Scientist: The target is a bacterial biotin/lipoyl-binding carrier protein: MPEEVKASITGVVFEVLAKPGDRVGAGDPILVLESMKMEIPVEAPRAGIVREVKAKEGETVQEGDTVALLE

The starting antibody Fv, numbered sequentially along each chain, is: VH: QVQLLQSGAELVRPGASVTLSCKASGYTFTDSSIHWVKQTPVRGLDWIGAFLPKIDLTASNQKVKGRAILTADKSSSTAYMELRSLTSEDSAVYYCTRLDDDGVMLVWGTGTTVTVSS VL: DVLMTQTPLSLPVSLGGQASISCRSSQSSQSKYGGNSLEWYLQKPGQSPKLLIYKISNRASGVPDRFSGSGSGTDFTLKISRVETEDLGVYYCFQIFHSVGTFGGGTKLEIK

Backbone model:
């Protein structure tokens, strides 16, 4: 089962850093949210290969939304 | 009504540490960040850093990296700034302020004077 | 690091006169998904800083319309018409860039 990468806070997707097929390590940023004038990385919870990035730059996401999947 | 109550004046020696507190009331503490600002006559206002209690996220000025530690106690709605390895250049007034729902620093504490003297 | 340069450092004015304060940023803080966050603060002697202007030109609640902000990109101006004694103090511009806030060096407004 792929692992869900979830938004830690409600915000606007400022930048998407990873794409499908990318190899990431634990703590590597998948995307960056902007909230309360802070840039907040949403990090891979473990090493893996990015299966999908669901969120798009400029999109508002809510806390707890799945923004990416890891294999 | 939003209020920020800051701790009292501190007199400390060079090389020591001090912890300043900022007790918040009148809003949900975890919904906003607390910012810390230093003021001296020579430099005016210097932004030090911010702490977001919701996710324990810190941002800080590169000039204070490792010396200014920002934390909070969510149960008492109190933000803290610890300044380590003090020098006379740290003598200043330190303000806390809340970033409000409009993204601006409207409400400020009254400031804490820190004097570093040998 | 972003550098915010304010000019002048000291600005003597006559009561009822006009003041103009410049703030220049070494980089734009404009978000690609939001507007520029340039703010102006006044600190009167013995007081905490007070927000005057946010998002370049919006006056904070209770700020008289003789205060106006303008600018874009990296160049910003605060203008004060009909200066009164309650306007005296030190003015600061402020921006947050990549989670880091930066104040300008300040402009002291004083009576000639």
């Amino acid at each position: 089962m792929p692992e869900e990468v979830k938004a830690s806070i409600t915000g606007v997707v400022f930048e998407v850093l990873a794409k499908p097929g990318d190899r990431v390590g634990a703590g590597d940023p998948i995307l960056v949210l902007e909230s309360m004038k802070m840039e907040i990385p949403v990090e891979a919870p473990r090493a893996g290969i990015v299966r999908e990035v669901k969120a798009k730059e400029g999109e508002t996401v809510q806390e707890g939304d799945t923004v990416a999947l890891l294999e | 009504q939003v209020q920020l109550l800051q701790s009292g004046a501190e007199l400390v020696r060079p090389g020591a540490s001090v912890t300043l507190s900022c007790k918040a009331s009148g809003y949900t503490f975890t919904d906003s960040s607390i910012h810390w600002v230093k003021q001296t006559p020579v430099r005016g206002l210097d932004w030090i850093g911010a702490f977001l209690p919701k996710i324990d996220l810190t941002a800080s000025n590169q000039k204070v990296k490792g010396r200014a530690i920002l934390t909070a106690d969510k149960s008492s709605s109190t933000a803290y700034m610890e300044l380590r390895s003090l020098t006379s250049e740290d003598s200043a007034v330190y303000y806390c302020t809340r970033l409000d729902d409009d993204g601006v620093m409207l409400v400020w504490g009254t400031g804490t004077t820190v004097t570093v003297s040998s | 690091d972003v550098l915010m340069t304010q000019t002048p450092l000291s600005l003597p004015v006559s009561l009822g006169g006009q003041a103009s304060i410049s703030c220049r940023s070494s980089q734009s803080s404009q978000s690609k998904y939001g507007g520029n966050s340039l703010e102006w603060y006044l600190q009167k002697p013995g007081q905490s800083p007070k927000l005057l202007i946010y998002k370049i030109s919006n006056r904070a609640s209770g700020v008289p319309d003789r205060f106006s902000g303008s600018g874009s990109g990296t160049d910003f101006t605060l203008k004060i018409s009909r200066v009164e004694t309650e306007d005296l103090g030190v003015y600061y511009c402020f921006q947050i860039f990549h989670s880091v806030g930066t104040f300008g060096g300040g402009t002291k407004l004083e009576i000639k």

Colleague: All structures and binding outcomes here are computational predictions, and none has been measured.

Scientist: What does heavy-chain I55K+L57Q with light-chain S99T do?

Colleague: Predicted affinity falls sharply. Heavy-chain K55 leaves target I40 for S8, while heavy-chain Q57 still lies against target M38 and I40. Light-chain T99 touches target M38 and E39 but loses serine's hydrogen bond to the latter's backbone. Polar groups may suit this hydrophobic patch poorly, though no single replacement can be blamed.

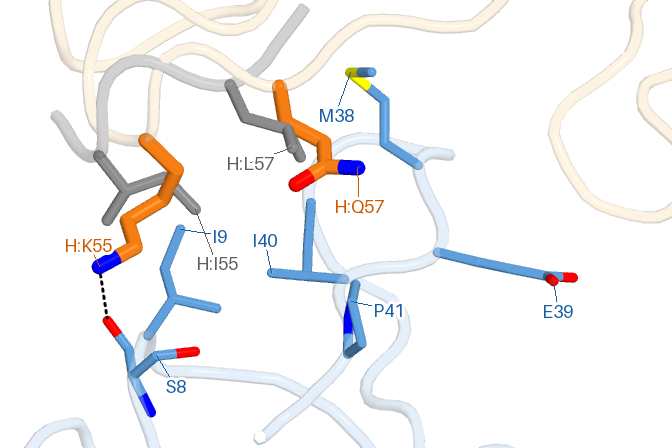
Heavy-chain I55K+L57Q near target S8, M38 and I40, with old side chains gray, new ones orange and target residues blue. In every panel, a dashed line is a polar contact in that particular model; the text counts only contacts that most of the models share.

Scientist: And heavy-chain L52G alone?

Colleague: It brings a large fall in predicted affinity. The leucine rests against target M36 and M38, and glycine has no side chain to cover them. That is the likely cause, but the mutant cannot be placed reliably on the target.

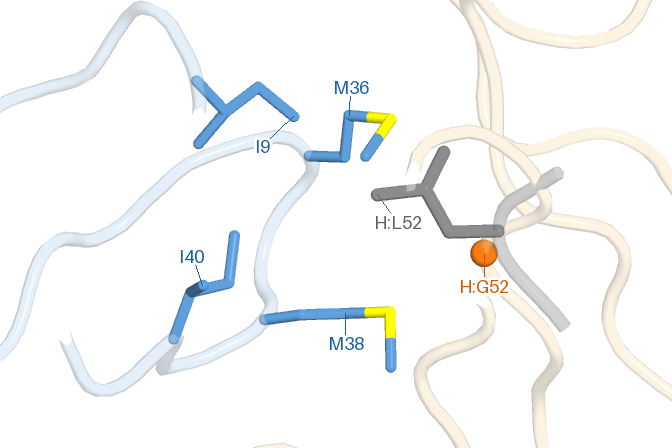
Heavy-chain L52G beside target M36 and M38.

Scientist: How about heavy-chain T58S with light-chain S31K+S37E?

Colleague: Predicted affinity rises, and this mutant becomes the baseline. Light-chain K31 forms a salt bridge with target E34 in place of a hydrogen bond. Light-chain E37 pairs with target K37, which serine hardly reached. Heavy-chain position 58 only grazes target M38 either way. Charge matching plausibly helps, but the three effects are not separated.

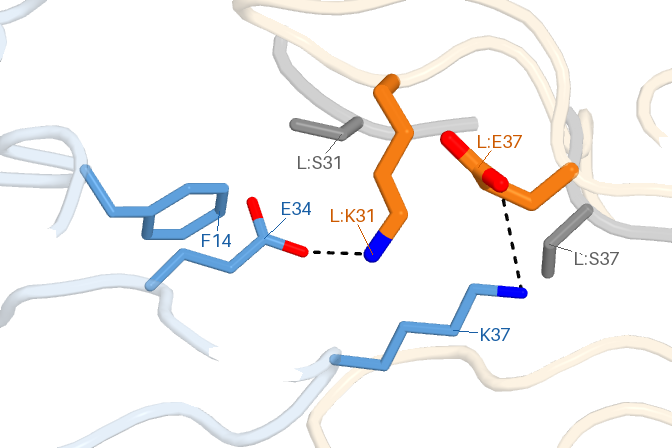
Light-chain S31K+S37E with target E34 and K37.

Scientist: What happens with heavy-chain D31K+M105D and light-chain K31S?

Colleague: Predicted affinity falls. Light-chain S31 gives up the salt bridge to target E34. Before and after, heavy-chain position 31 just brushes target M36 and position 105 has no lasting target contact, so the contacts say little about those replacements.

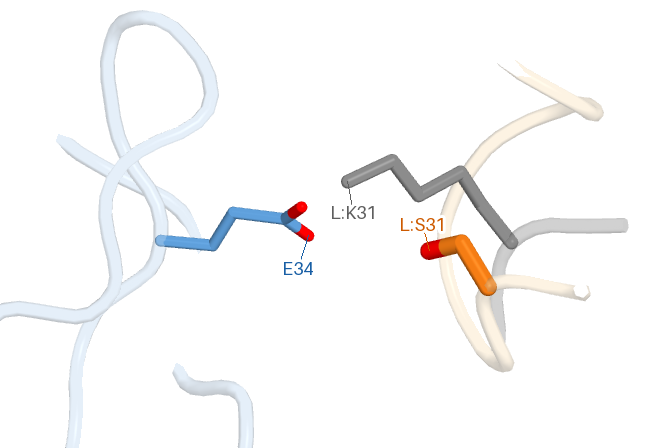
Light-chain K31S next to target E34.

Scientist: And light-chain K31S by itself?

Colleague: Predicted affinity holds steady, and the baseline keeps lysine. Light-chain S31 and N36 both hydrogen-bond to target E34, perhaps compensating for the missing charge. This points to the heavy-chain replacements in the previous mutant's fall, and suggests the lysine contributes little to the earlier rise.

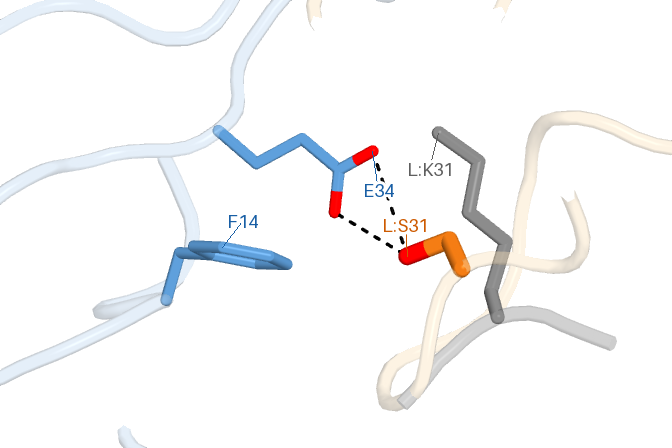
Light-chain K31S with target F14 and E34.

Scientist: What about light-chain E39Y?

Colleague: Here predicted affinity falls. The glutamate forms a salt bridge with target K37, whereas tyrosine scarcely meets it. The backbone hydrogen bond from heavy-chain G103 to that lysine also disappears. The lysine seems to need a negative partner here.

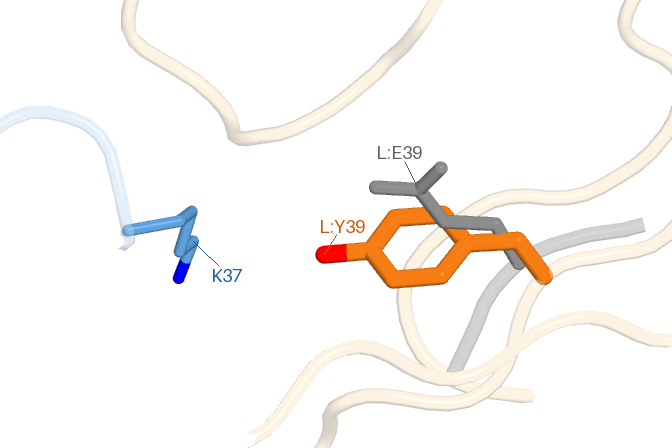
Light-chain E39Y beside target K37.

Scientist: How does light-chain I96V fare?

Colleague: Predicted affinity is about the same, so isoleucine stays. Valine is one carbon smaller but still lies against target K37, which apparently suffices. The salt bridge from light-chain E37 to that lysine drops out at no evident cost.

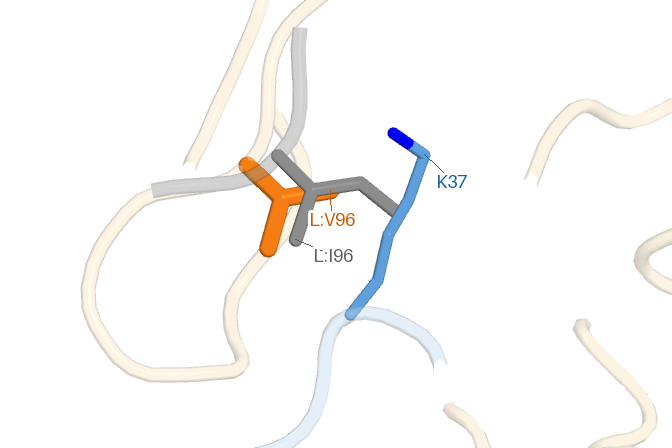
Light-chain I96V beside target K37.

Scientist: What comes of heavy-chain I55V+G103L?

Colleague: A rise in predicted affinity, and both replacements join the baseline. Heavy-chain V55 sits against target S8 and I9, where isoleucine touched I40. Heavy-chain L103 keeps the hydrogen bond to target K37, which uses the binder's backbone. A better hydrophobic fit is possible, but neither replacement can take the credit alone.

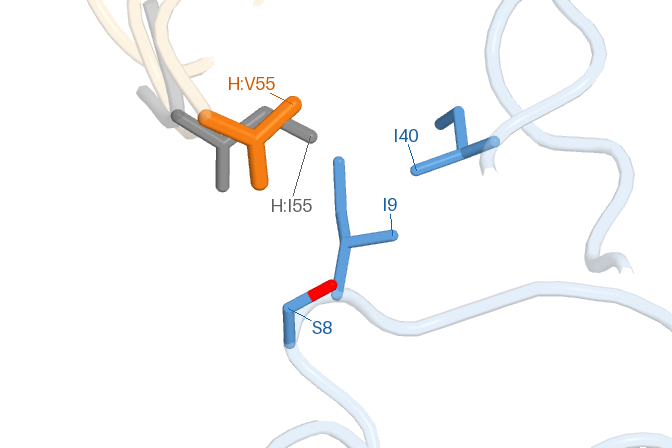
Heavy-chain I55V among target S8, I9 and I40.

Scientist: And light-chain S99N?

Colleague: Predicted affinity rises, so asparagine is carried forward. It preserves serine's hydrogen bond to the backbone of target E39 and adds packing against target M38 and E39. The longer polar side chain probably fills more space without sacrificing the bond. The gain comes even though heavy-chain L57 loses touch with target M38 and light-chain E37 loses its salt bridge.

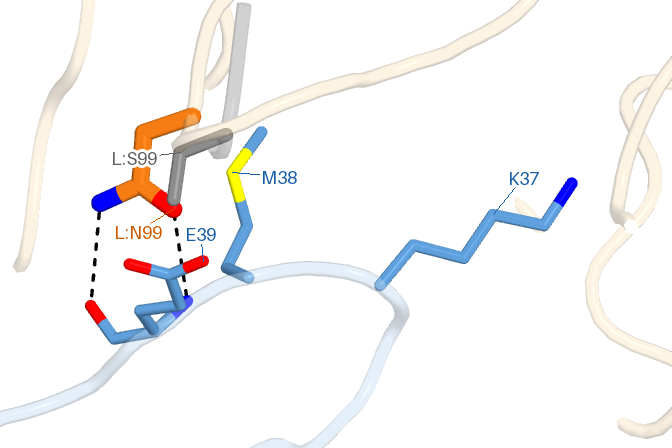
Light-chain S99N alongside target M38 and E39.

Scientist: What does heavy-chain L52W+L57R+L99Y give?

Colleague: Predicted affinity falls steeply. Heavy-chain W52 gains a hydrogen bond to the backbone of target M36, and heavy-chain R57 trades target I40 for P41 and a salt bridge with E43. However, heavy-chain Y99 loses target M36, and heavy-chain L103 lets go of target K37. The new polar contacts apparently cannot make up for the disturbed packing.

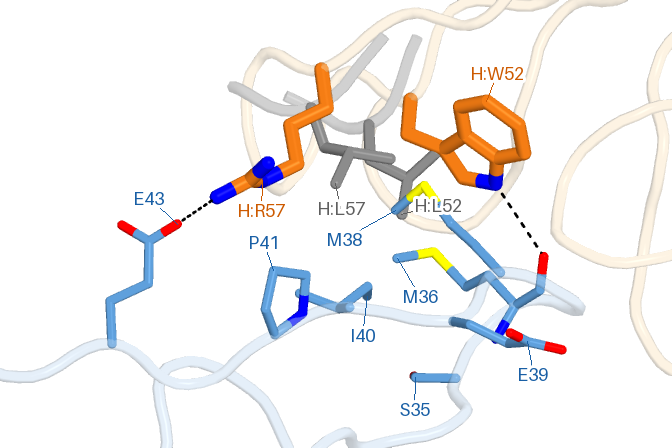
Heavy-chain L52W+L57R near target M36, M38, P41 and E43.

Scientist: And heavy-chain L52K+L99V?

Colleague: The fall in predicted affinity is again large. Heavy-chain K52 touches target I9, M38 and I40, and heavy-chain V99 still meets target K37, but both lose target M36. Heavy-chain L103 picks up that methionine without rescuing the mutant. A charge among hydrophobic residues, a shortened side chain, or both may be responsible.

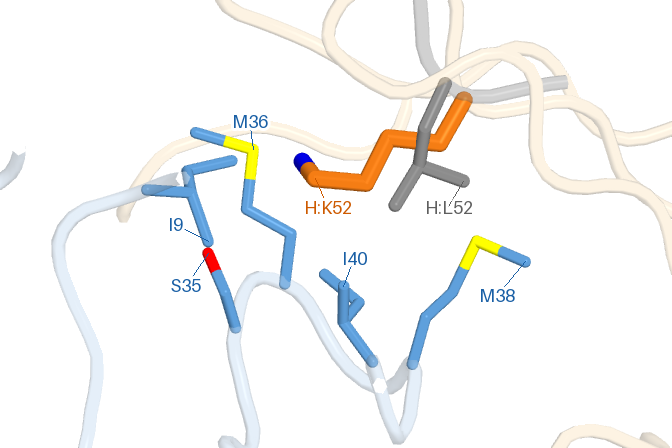
Heavy-chain L52K among target I9, M36, M38 and I40.

Scientist: What about heavy-chain L57Y?

Colleague: There is little change in predicted affinity, and leucine remains. Tyrosine keeps target I40, reaches P41 and hydrogen-bonds to the backbone of target E39. Heavy-chain V55, which also touches target I40 in the current baseline, loses that contact, so gains and losses may cancel.

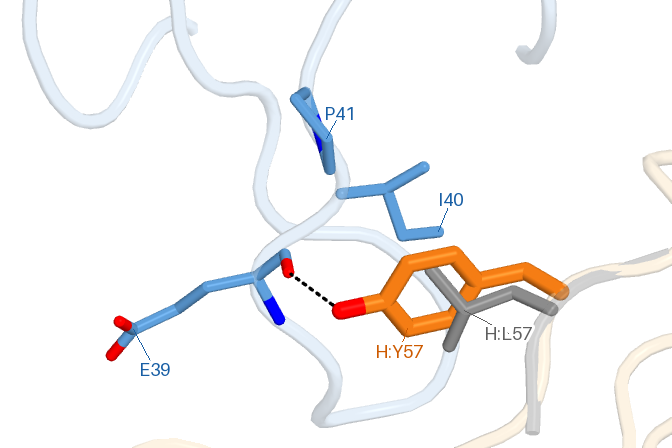
Heavy-chain L57Y with target E39, I40 and P41.

Scientist: How does heavy-chain L103G with light-chain K31S+I96T turn out?

Colleague: Predicted affinity falls far below the baseline. Heavy-chain G103 retains the backbone hydrogen bond to target K37 but lacks the packing leucine now provides, and light-chain T96 hardly reaches that lysine. Light-chain S31 has no stable contact, though this replacement was harmless alone. I suspect the loss of hydrophobic cover around target K37.

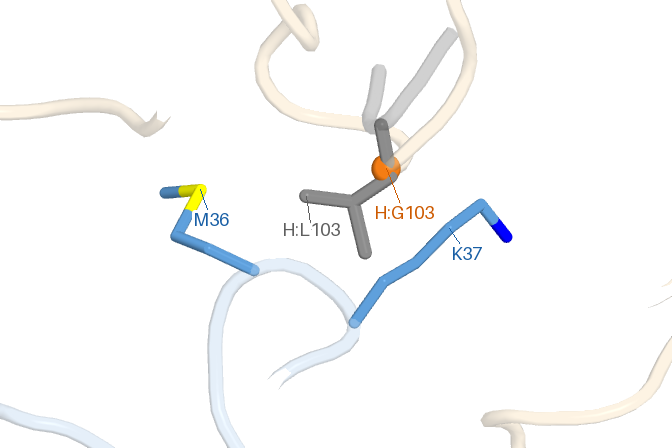
Heavy-chain L103G near target M36 and K37.

Scientist: And light-chain Y33F?

Colleague: Predicted affinity stays level, and the baseline keeps tyrosine. Phenylalanine covers the same target residues, V12, F14, E57 and G58, losing only the hydrogen bond to E57. The ring therefore seems to matter more than the hydroxyl.

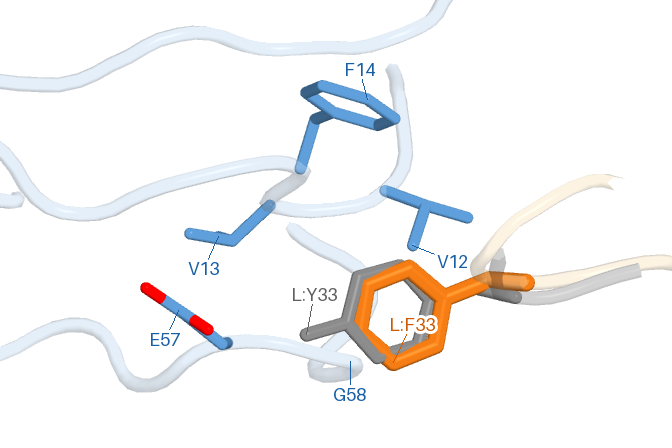
Light-chain Y33F against target V12, F14, E57 and G58.

Scientist: What of heavy-chain A50F with light-chain Y33Q+E39Y?

Colleague: Predicted affinity falls a long way. Of the ring's target contacts, light-chain Q33 keeps only F14. Target K37 loses its salt bridge to light-chain position 39 and its hydrogen bond to heavy-chain L103, although it finds other partners. Heavy-chain F50 adds packing on target M38. Light-chain E39Y is harmful alone, and removing the ring probably adds to the damage.

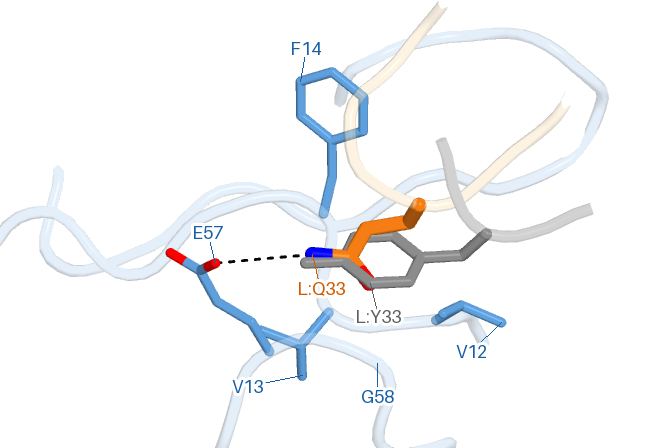
Light-chain Y33Q near target V12, F14, E57 and G58.

Scientist: And light-chain Y33W+E39Q+H98S?

Colleague: This mutant's predicted affinity falls heavily. Light-chain W33 loses target V12 and the hydrogen bond to E57, but bonds to the backbone of F14. Light-chain Q39 no longer holds target K37, and light-chain S98 loses histidine's hydrogen bond and packing with target E39. The missing salt bridge fits the earlier pattern, though any of the three could contribute.

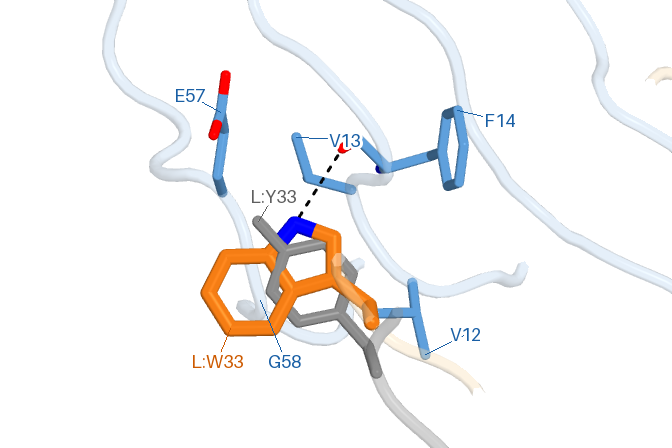
Light-chain Y33W near target V12, F14, E57 and G58.

Scientist: Which design is best overall?

Colleague: The one carrying heavy-chain I55V+T58S+G103L and light-chain S31K+S37E+S99N. Its predicted affinity is far above the starting antibody's, and its interface is modelled with confidence. Its sequence is: VH: QVQLLQSGAELVRPGASVTLSCKASGYTFTDSSIHWVKQTPVRGLDWIGAFLPKVDLSASNQKVKGRAILTADKSSSTAYMELRSLTSEDSAVYYCTRLDDDLVMLVWGTGTTVTVSS VL: DVLMTQTPLSLPVSLGGQASISCRSSQSSQKKYGGNELEWYLQKPGQSPKLLIYKISNRASGVPDRFSGSGSGTDFTLKISRVETEDLGVYYCFQIFHNVGTFGGGTKLEIK

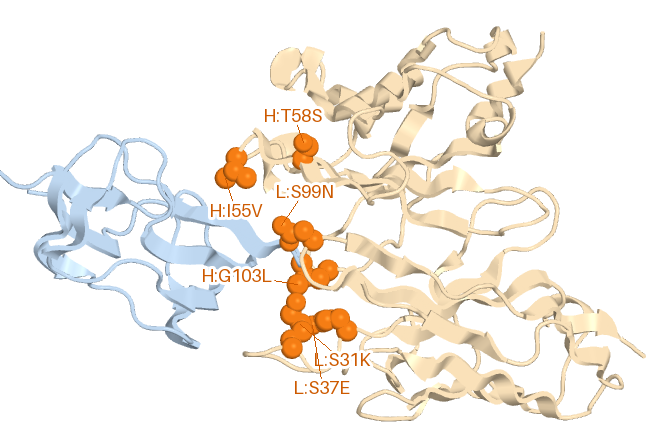
The whole final complex, with the target pale blue, the binder pale orange and side chains that differ from the start as orange spheres.

Scientist: So what does this target want from a binder?

Colleague: The predictions favor enclosing target K37. Light-chain E39 answers its charge, the backbone at heavy-chain position 103 supplies a hydrogen bond, and heavy-chain L99 and L103 and light-chain I96 provide hydrophobic cover, with valine also acceptable at that last position.

On target I9, M36, M38 and I40, they favor aliphatic side chains, namely heavy-chain L52, V55 and L57, although position 57 accepts tyrosine. Light-chain position 33 does well with tyrosine or phenylalanine over target V12 and F14. Light-chain N99, the one replacement that helps in isolation, combines packing with a hydrogen bond to the backbone of target E39, a residue that light-chain H98 also holds. Heavy-chain K54 and light-chain K32 pair with target E63 and E57, respectively, but their importance is untested.

The predictions argue against removing the charge of light-chain E39 or the side chain of heavy-chain L52. Less certainly, since the evidence comes from combined replacements, they disfavor trading the hydrophobic side chains for polar or charged ones, even when new hydrogen bonds or salt bridges appear.